# Redesigning a minibinder against UPF0125 protein BN874_1140016

The starting design was a helical minibinder of 92 residues, modelled against UPF0125 protein BN874_1140016 from Candidatus Competibacteraceae.

Target sequence: MHVGVVYADMRQQILLNLEVPEGSTVQHAIECSGILARCPEVNLKKNKIGIYGKIAKVSTLLSEGDRVEIYTPIMVDPKTIPQRKVALDDDDEDED

Starting design: SDEFLKALEEALKDPEGRKYINSQIAIFMVEHFGGVNDPELNNLERELLRKVEKMPPSKYPEVVELLRKIRKAVKDGDWEKVKKLLREFLAQ

This is the structural model for those sequences.
Amino acid sequence: MHVGVVYADMRQQILLNLEVPEGSTVQHAIECSGILARCPEVNLKKNKIGIYGKIAKVSTLLSEGDRVEIYTPIMVDPKTIPQRKVALDDDDEDED
Amino acid sequence: SDEFLKALEEALKDPEGRKYINSQIAIFMVEHFGGVNDPELNNLERELLRKVEKMPPSKYPEVVELLRKIRKAVKDGDWEKVKKLLREFLAQ
């Protein structure tokens, strides 16, 4: 079945489309997509996950056409969010 | 589409859900602006995200209404209206 995994914020917009077996979980789709390697700041124990806007658990079963959405909280306190841009895809602002 | 914005409205009723509005806005923009290569639109999106970070949560319903109007404008293919809606909201 075809699914998407998306992680988007002010600095990066990453949408990965993939095929997974029928009955795959949110966690399986995230792991298979390669998004964790691209975004090492993502942690499935800390980040909230949604399916098409609805909060979901990593154990949630996926359906054809689902989009897994990885959320970051809006608290932009420098002490709670790393200041460095470590996305190796692009360095838009600061040196690593 | 409508279901994403309805889910966002429900999530905003809960203080925990309100924490993620910027991620949900950014994802909305990926869905509706994906494939549009327009630097002004990209800048307006960034400005919206910055404004929402500083906005009191009591105003978040106004953001949802903006997104509804944007989705309608995108369905109509009216990208100038999308930019106008964003410029007007940002000017508040």
């Amino acid at each position: 079945m075809h699914v998407g995994v998306v992680y988007a914020d002010m600095r990066q917009q990453i949408l990965l489309n993939l095929e997974v077996p029928e009955g795959s979980t949110v966690q399986h789709a995230i792991e298979c997509s390669g998004i964790l390697a691209r975004c090492p700041e993502v942690n499935l124990k800390k980040n909230k996950i949604g399916i098409y806007g609805k909060i979901a658990k990593v154990s949630t079963l996926l359906s054809e056409g689902d989009r897994v959405e990885i959320y970051t909280p809006i608290m932009v306190d420098p002490k709670t969010i790393p200041q460095r841009k470590v996305a190796l895809d692009d360095d838009d602002e600061d040196e690593d | 589409s409508d279901e994403f914005l309805k889910a966002l409205e429900e999530a905003l009723k809960d203080p925990e859900g309100r924490k993620y509005i910027n991620s949900q806005i950014a994802i909305f923009m990926v869905e509706h602006f994906g494939g549009v290569n327009d630097p002004e639109l990209n800048n307006l999106e960034r400005e919206l995200l910055r404004k929402v970070e500083k906005m009191p949560p009591s105003k978040y319903p106004e953001v949802v209404e903006l997104l509804r109007k944007i989705r309608k404008a995108v369905k109509d293919g009216d990208w100038e209206k999308v930019k106008k809606l964003l410029r007007e909201f940002l000017a508040q």

The binder's second helix supplied most of the interface, lying across the target's strands and adjoining loops around V6, E69 and Y71. The first helix met the target's Y52–K54 loop, and the third reached target M10 and Q13. Structures and outcomes alike were computed rather than measured, with each effect judged by comparing predicted interfaces.

## Round 1: A7G, K19E, N22D

Binder A7 rested against target G53 and K54, K19 shared a backbone hydrogen bond with target I74, and N22 touched that same isoleucine. The variant was a poorer predicted binder and could not be placed confidently. Glycine may have loosened the first helix, or two new acids may have suited the nonpolar I74 badly.

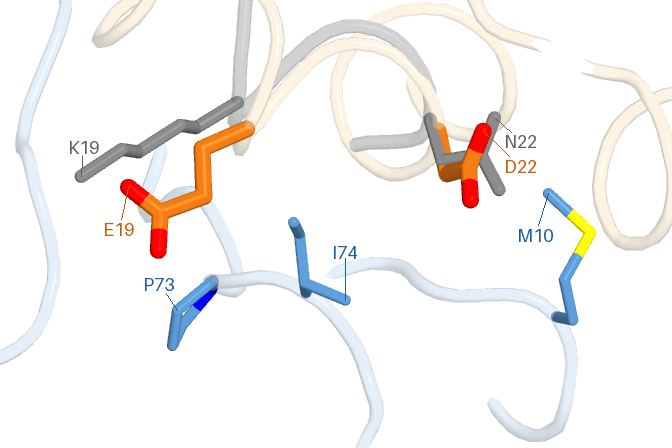
K19E and N22D beside target M10, P73 and I74, with old side chains gray, new ones orange and target residues blue. Here and below, any dashes link polar atoms that lie close in one sampled model; only those that persist from model to model count as bonds in the text.

## Round 2: Q24I, A26N, E31K

Binder Q24 hydrogen-bonded to the backbone of target G53 and touched Y71. Binder A26 faced target A8 and D9, while E31 formed a salt bridge with target R67. Together the substitutions gave a poorer predicted binder with no reliable placement. Isoleucine cannot make a side-chain hydrogen bond, and lysine would bring like charge toward R67; either could have contributed.

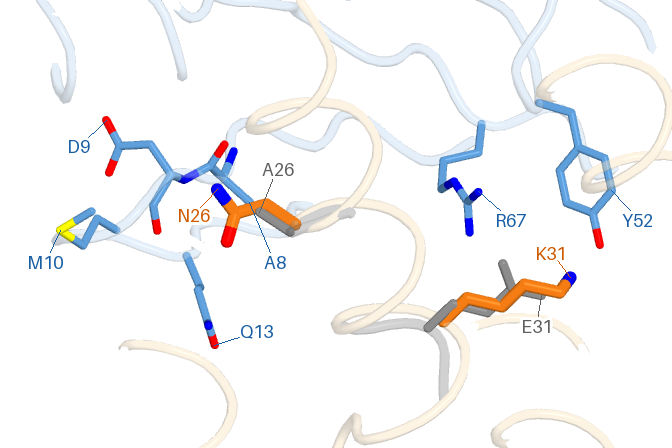
A26N and E31K, overlaid on the earlier pose, with target A8, D9, Q13 and R67.

## Round 3: E16F, N22Y, I27L, R46V

Binder E16 and R46 grazed target K48 and M10, respectively. Binder N22 met target I74, and I27 sat among target V6, E69 and Y71. The result was a far poorer predicted binder, its position uncertain. Leucine's different branching may have fitted the central site badly, though any of the four changes could have been responsible.

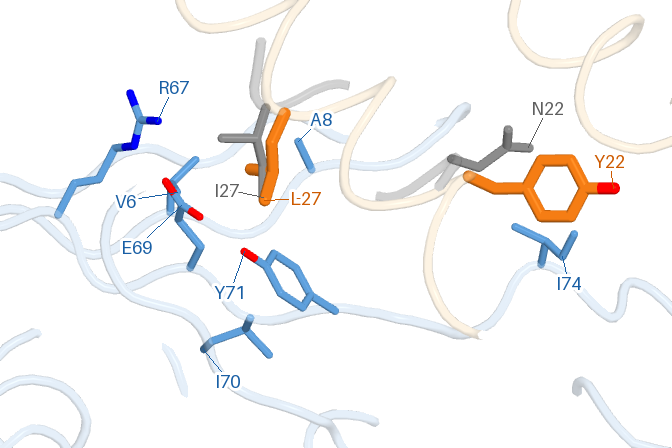
I27L and N22Y, overlaid on the earlier pose, near target V6, E69, Y71 and I74.

## Round 4: A26I, E31D, E53I

Binder A26 lay against target A8 and D9, E31 paired with target R67, and E53, in the third helix, brushed target M10, I74 and V76. Predicted binding was essentially unchanged, so the starting design remained the current lead. Binder I26 additionally reached target Q13, D31 kept the salt bridge, and I53 settled against target I74, M75 and V76. Extra contact did not guarantee a gain.

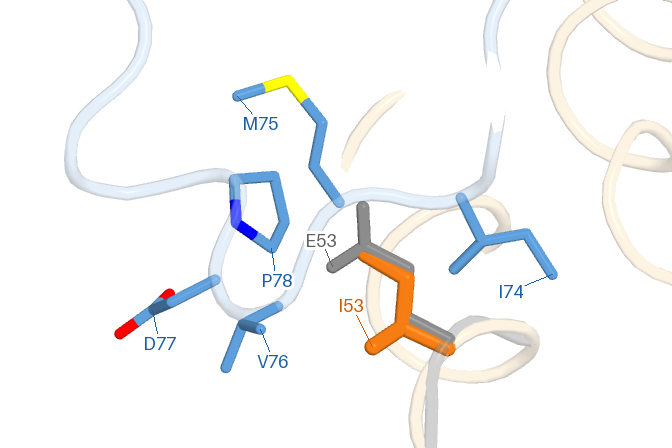
E53I beside target I74, M75 and V76, with the old binder overlaid on the new pose.

## Round 5: K19L, Y20M, N22S, E31L

Binder Y20 spanned target K48, Y71, T72 and P73. Its neighbours K19 and N22 engaged target I74, and E31 held target R67. This combination was a poorer predicted binder and lacked a dependable pose. A flexible methionine may have been an inadequate replacement for tyrosine's broad ring.

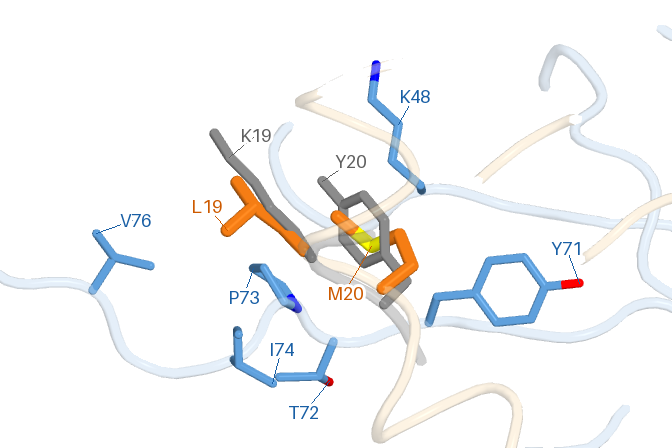
Y20M and K19L near target K48, Y71, P73 and I74.

## Round 6: Y20H, S23T, R50F, E53M

Beside Y20 and its site around target P73, binder S23 touched target Y71 and hydrogen-bonded to the T72 backbone. Binder R50 contacted target M10, as did E53, lightly. A poorer predicted binder emerged, with its placement unresolved. Histidine offers a smaller ring, and threonine's added methyl could have crowded the target backbone.

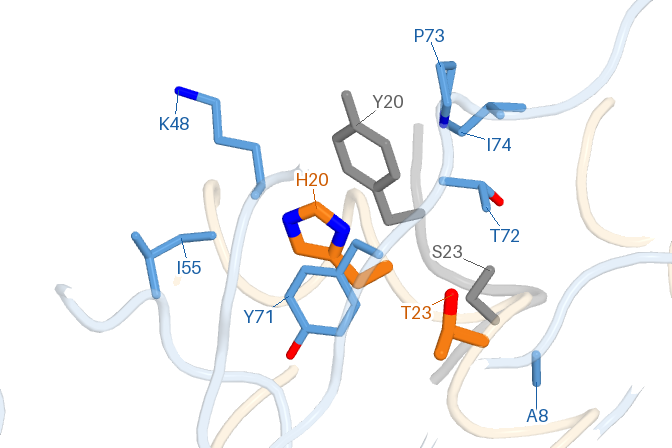
Y20H and S23T with target K48, Y71, T72 and P73.

## Round 7: F4S, A7R, N22Q, E31R

In the first helix, binder F4 covered target Y52, G53 and E69, with A7 against G53 and K54. Binder N22 and E31 met target I74 and R67, respectively. The variant was a poorer predicted binder that found no convincing orientation. Plausible costs included the lost aromatic ring and arginines placed near the target's positive K54 and R67.

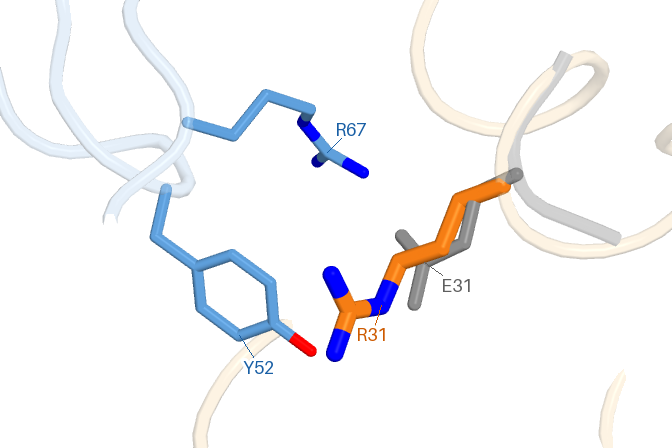
E31R, overlaid on the earlier pose, near target Y52 and R67.

## Round 8: Q24R, N42R, K72R

Binder Q24 linked the backbone of target G53 with the Y71 ring, whereas N42 and K72, in the third and fourth helices, had no persistent target contact. This was a far better predicted binder and became the current lead.

Binder R24 preserved glutamine's contacts, as suits a long side chain with a hydrogen-donating tip; the other new arginines stayed off the interface. Elsewhere, binder S23 gained a hydrogen bond to the backbone of target A8 and closer contact with T72, while V30 reached target V6. The second helix may have seated more snugly, but no single substitution could be credited.

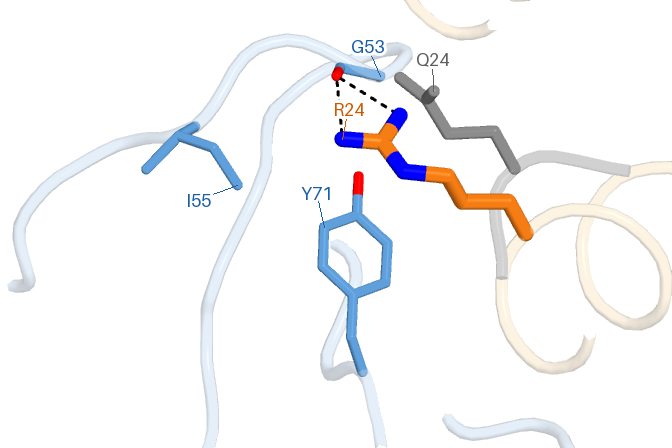
Q24R with target G53, I55 and Y71.

## Round 9: A7N, I27Y

Binder A7 adjoined target G53 and K54, and I27 occupied the site between target V6, E69 and Y71. Against the current lead, the pair made a far poorer predicted binder without a trustworthy pose. Both side chains grew, and tyrosine may have been too bulky to fit against the strands.

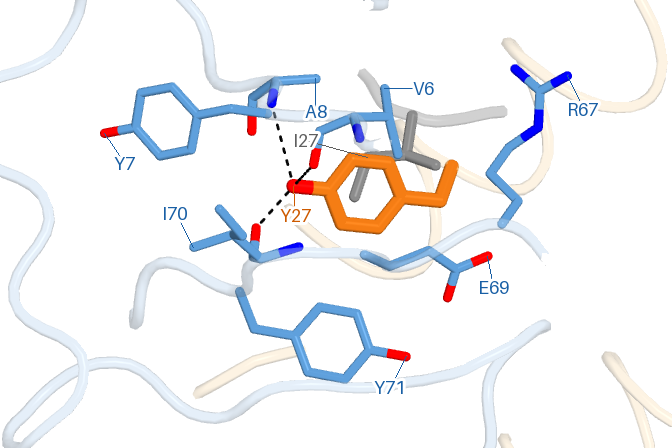
I27Y among target V6, E69 and Y71.

## Round 10: F4W, R18H, S23M

Binder F4 lay over target Y52, G53 and E69, R18 skimmed target I74, and S23 bridged the backbones of target A8 and T72. The variant proved a far poorer predicted binder and could not be positioned reliably. Methionine lacks the hydroxyl for that bridge and needs more room, a likely penalty, though tryptophan's bulk may also have mattered.

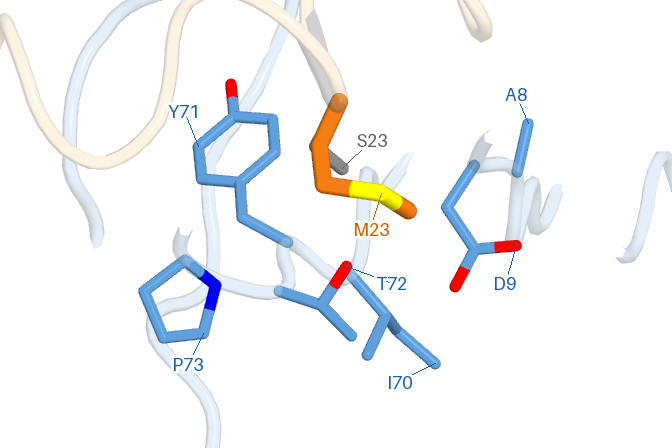
S23M, overlaid on the earlier pose, near target A8, Y71 and T72.

## Round 11: N22L, E53Q

Binder N22 touched target I74, and E53 made only glancing contact with target M10. These substitutions produced a better predicted binder, and both were carried forward. Binder L22 contacted both target M10 and I74, while Q53 leaned more fully on M10. An aliphatic side chain and the removal of a charge probably suited this nonpolar patch.

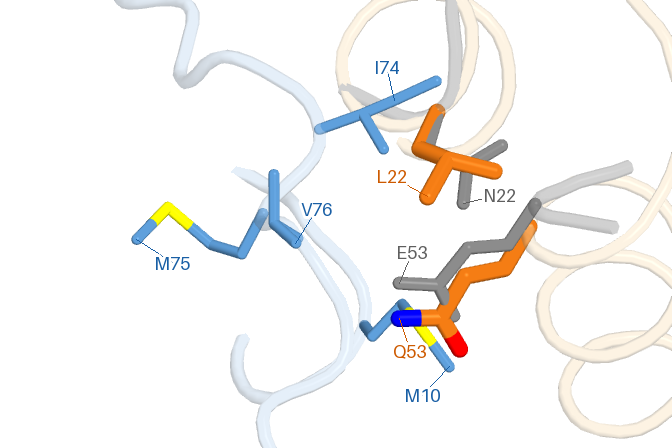
N22L and E53Q with target M10, I74, M75 and V76.

## Round 12: Y20F, Q53R

Binder Y20 stretched from target K48 to P73, and Q53 rested on target M10. The variant was a poorer predicted binder than the current lead. Binder F20 retained all of tyrosine's partners, but R53 only grazed target M10 and M75. The cost could have come from that looser contact or from the missing hydroxyl.

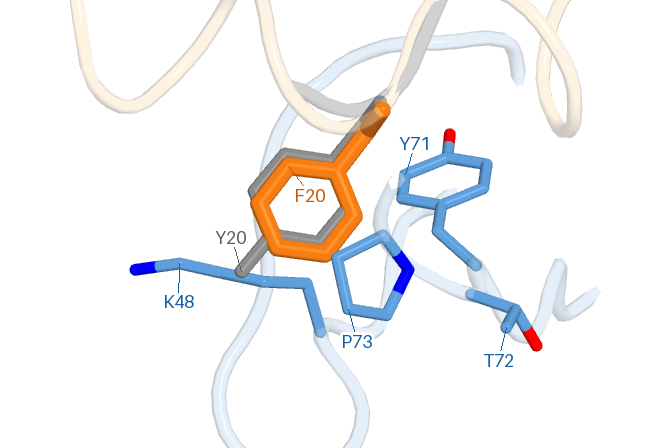
Y20F against target K48, Y71, T72 and P73.

## Round 13: K19W, I27L, L49Y, Q53V

Binder K19 bonded through its backbone to target I74, I27 faced target V6, E69 and Y71, and L49 and Q53 both met target M10. Out came a far poorer predicted binder of uncertain placement. Leucine at 27 had again accompanied a large loss, although the two new aromatic residues offered another explanation.

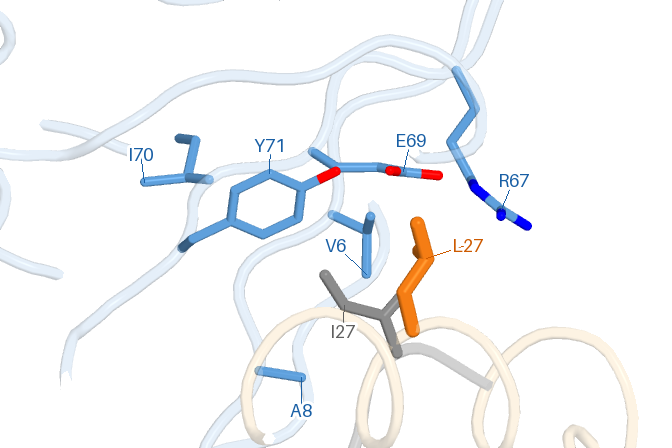
I27L, overlaid on the earlier pose, among target V6, E69 and Y71.

## Round 14: I27V, E31V, G34E, N37D

Binder I27 filled the site beside target V6, E69 and Y71, and E31 paired with target R67; loop residues G34 and N37 had no lasting target contact. The variant was a better predicted binder and took over as the current lead.

Binder V27 kept isoleucine's partners with a smaller, still β-branched side chain. Binder V31 lay against target R67, showing that the salt bridge was dispensable in this combination. Binder E34 reached target L15, while D37 remained off the interface. A closer fit and a longer contact surface may have shared the benefit.

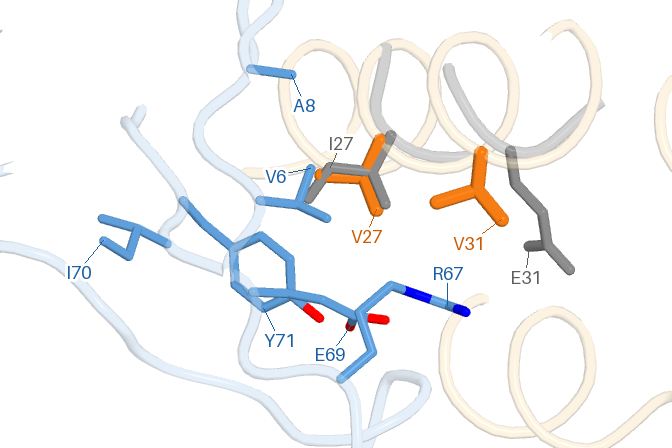
I27V and E31V with target V6, R67, E69 and Y71.

## Round 15: A7K, Y20I

Binder A7 now touched target G53 alone, and Y20 still covered target K48, Y71, T72 and P73. Changing both gave a poorer predicted binder. Binder K7 added contact with the like-charged target K54, while I20 lost target K48 and T72, suggesting that isoleucine could not span the ring's site.

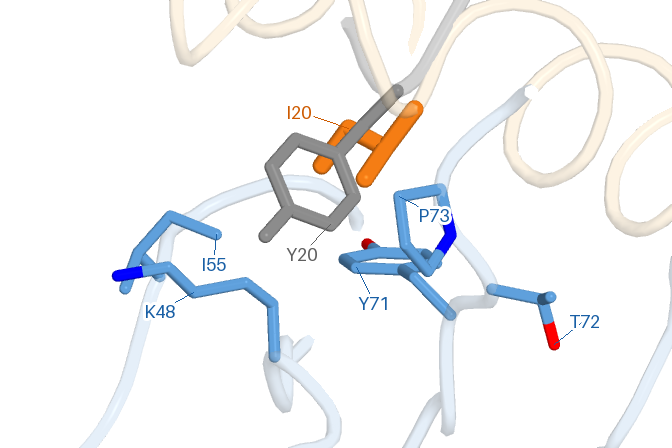
Y20I near target K48, Y71, T72 and P73.

## Round 16: I25V, R46L, S58E

Binder I25, R46 and S58, in the second, third and fourth helices, made no sustained target contact. The variant was neither a better nor a poorer predicted binder, and was not retained. The new side chains also stayed clear of the target, although binder R50 regained contact with target M10.

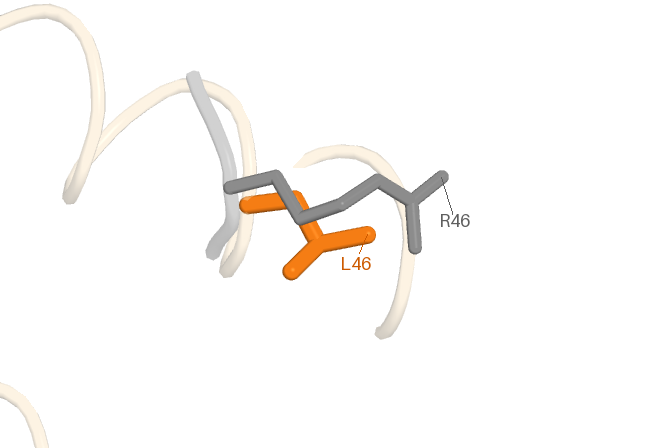
R46L, with no target residue close enough to be drawn.

## Round 17: E16F, L22D, R24A

Binder E16 brushed target K48, L22 joined target M10 and I74, and R24 engaged target G53 and Y71. The outcome was a far poorer predicted binder. Binder F16 found no stable partner, D22 lost target M10, and A24 gave up the G53 hydrogen bond and most contact with target Y71. Weakening two anchors at once probably explained the drop.

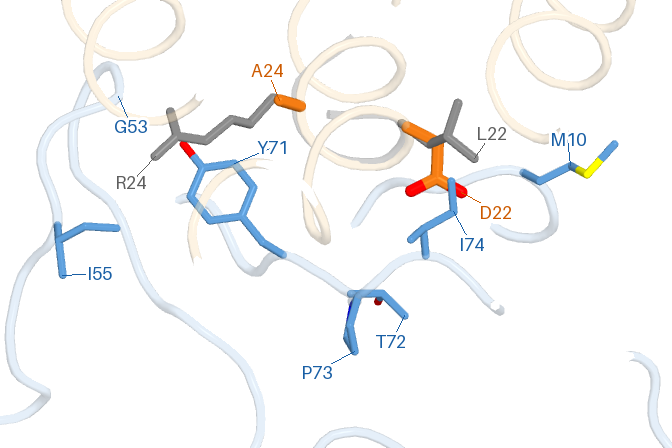
L22D and R24A with target M10, G53, Y71 and I74.

## The final design

The best design came from round 14 and combined N22L, Q24R, I27V, E31V, G34E, N37D, N42R, E53Q and K72R. It was a far better predicted binder than the start, with a confidently modelled interface that included a salt bridge from binder E3 to target K54.

Final design: SDEFLKALEEALKDPEGRKYILSRIAVFMVVHFEGVDDPELRNLERELLRKVQKMPPSKYPEVVELLRKIRRAVKDGDWEKVKKLLREFLAQ

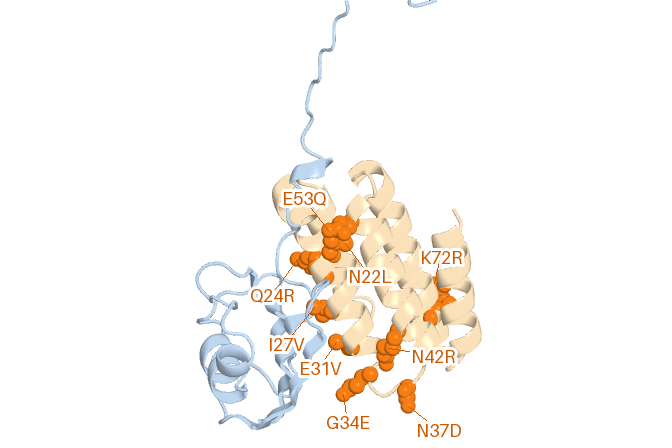
The final complex, with the target pale blue, the binder pale orange and side chains that differ from the start shown as orange spheres.

## What this target wants from a binder

The predictions favored a helix laid across target V6, E69 and Y71. On the binder, that meant tyrosine at 20 over target K48 and P73, a small hydroxyl at 23 between the target's A8 and T72 backbones, a long hydrogen-bond donor at 24 for target G53, and a compact β-branched residue at 27. Binder F4 and A7 covered the target's Y52–G53 loop, and the backbone of K19 bonded to target I74.

At the edges, the predictions favored leucine at 22, with L49 and Q53, around the target's nonpolar M10 and I74. Valine or an acid at 31 could face target R67, and E34 extended the interface to target L15.

Changes to avoid were replacing binder Y20, enlarging S23, putting leucine or tyrosine at 27, an acid at 22, or a positive charge at 7 or 31. Because substitutions always came in groups, these were patterns across the predictions rather than isolated effects.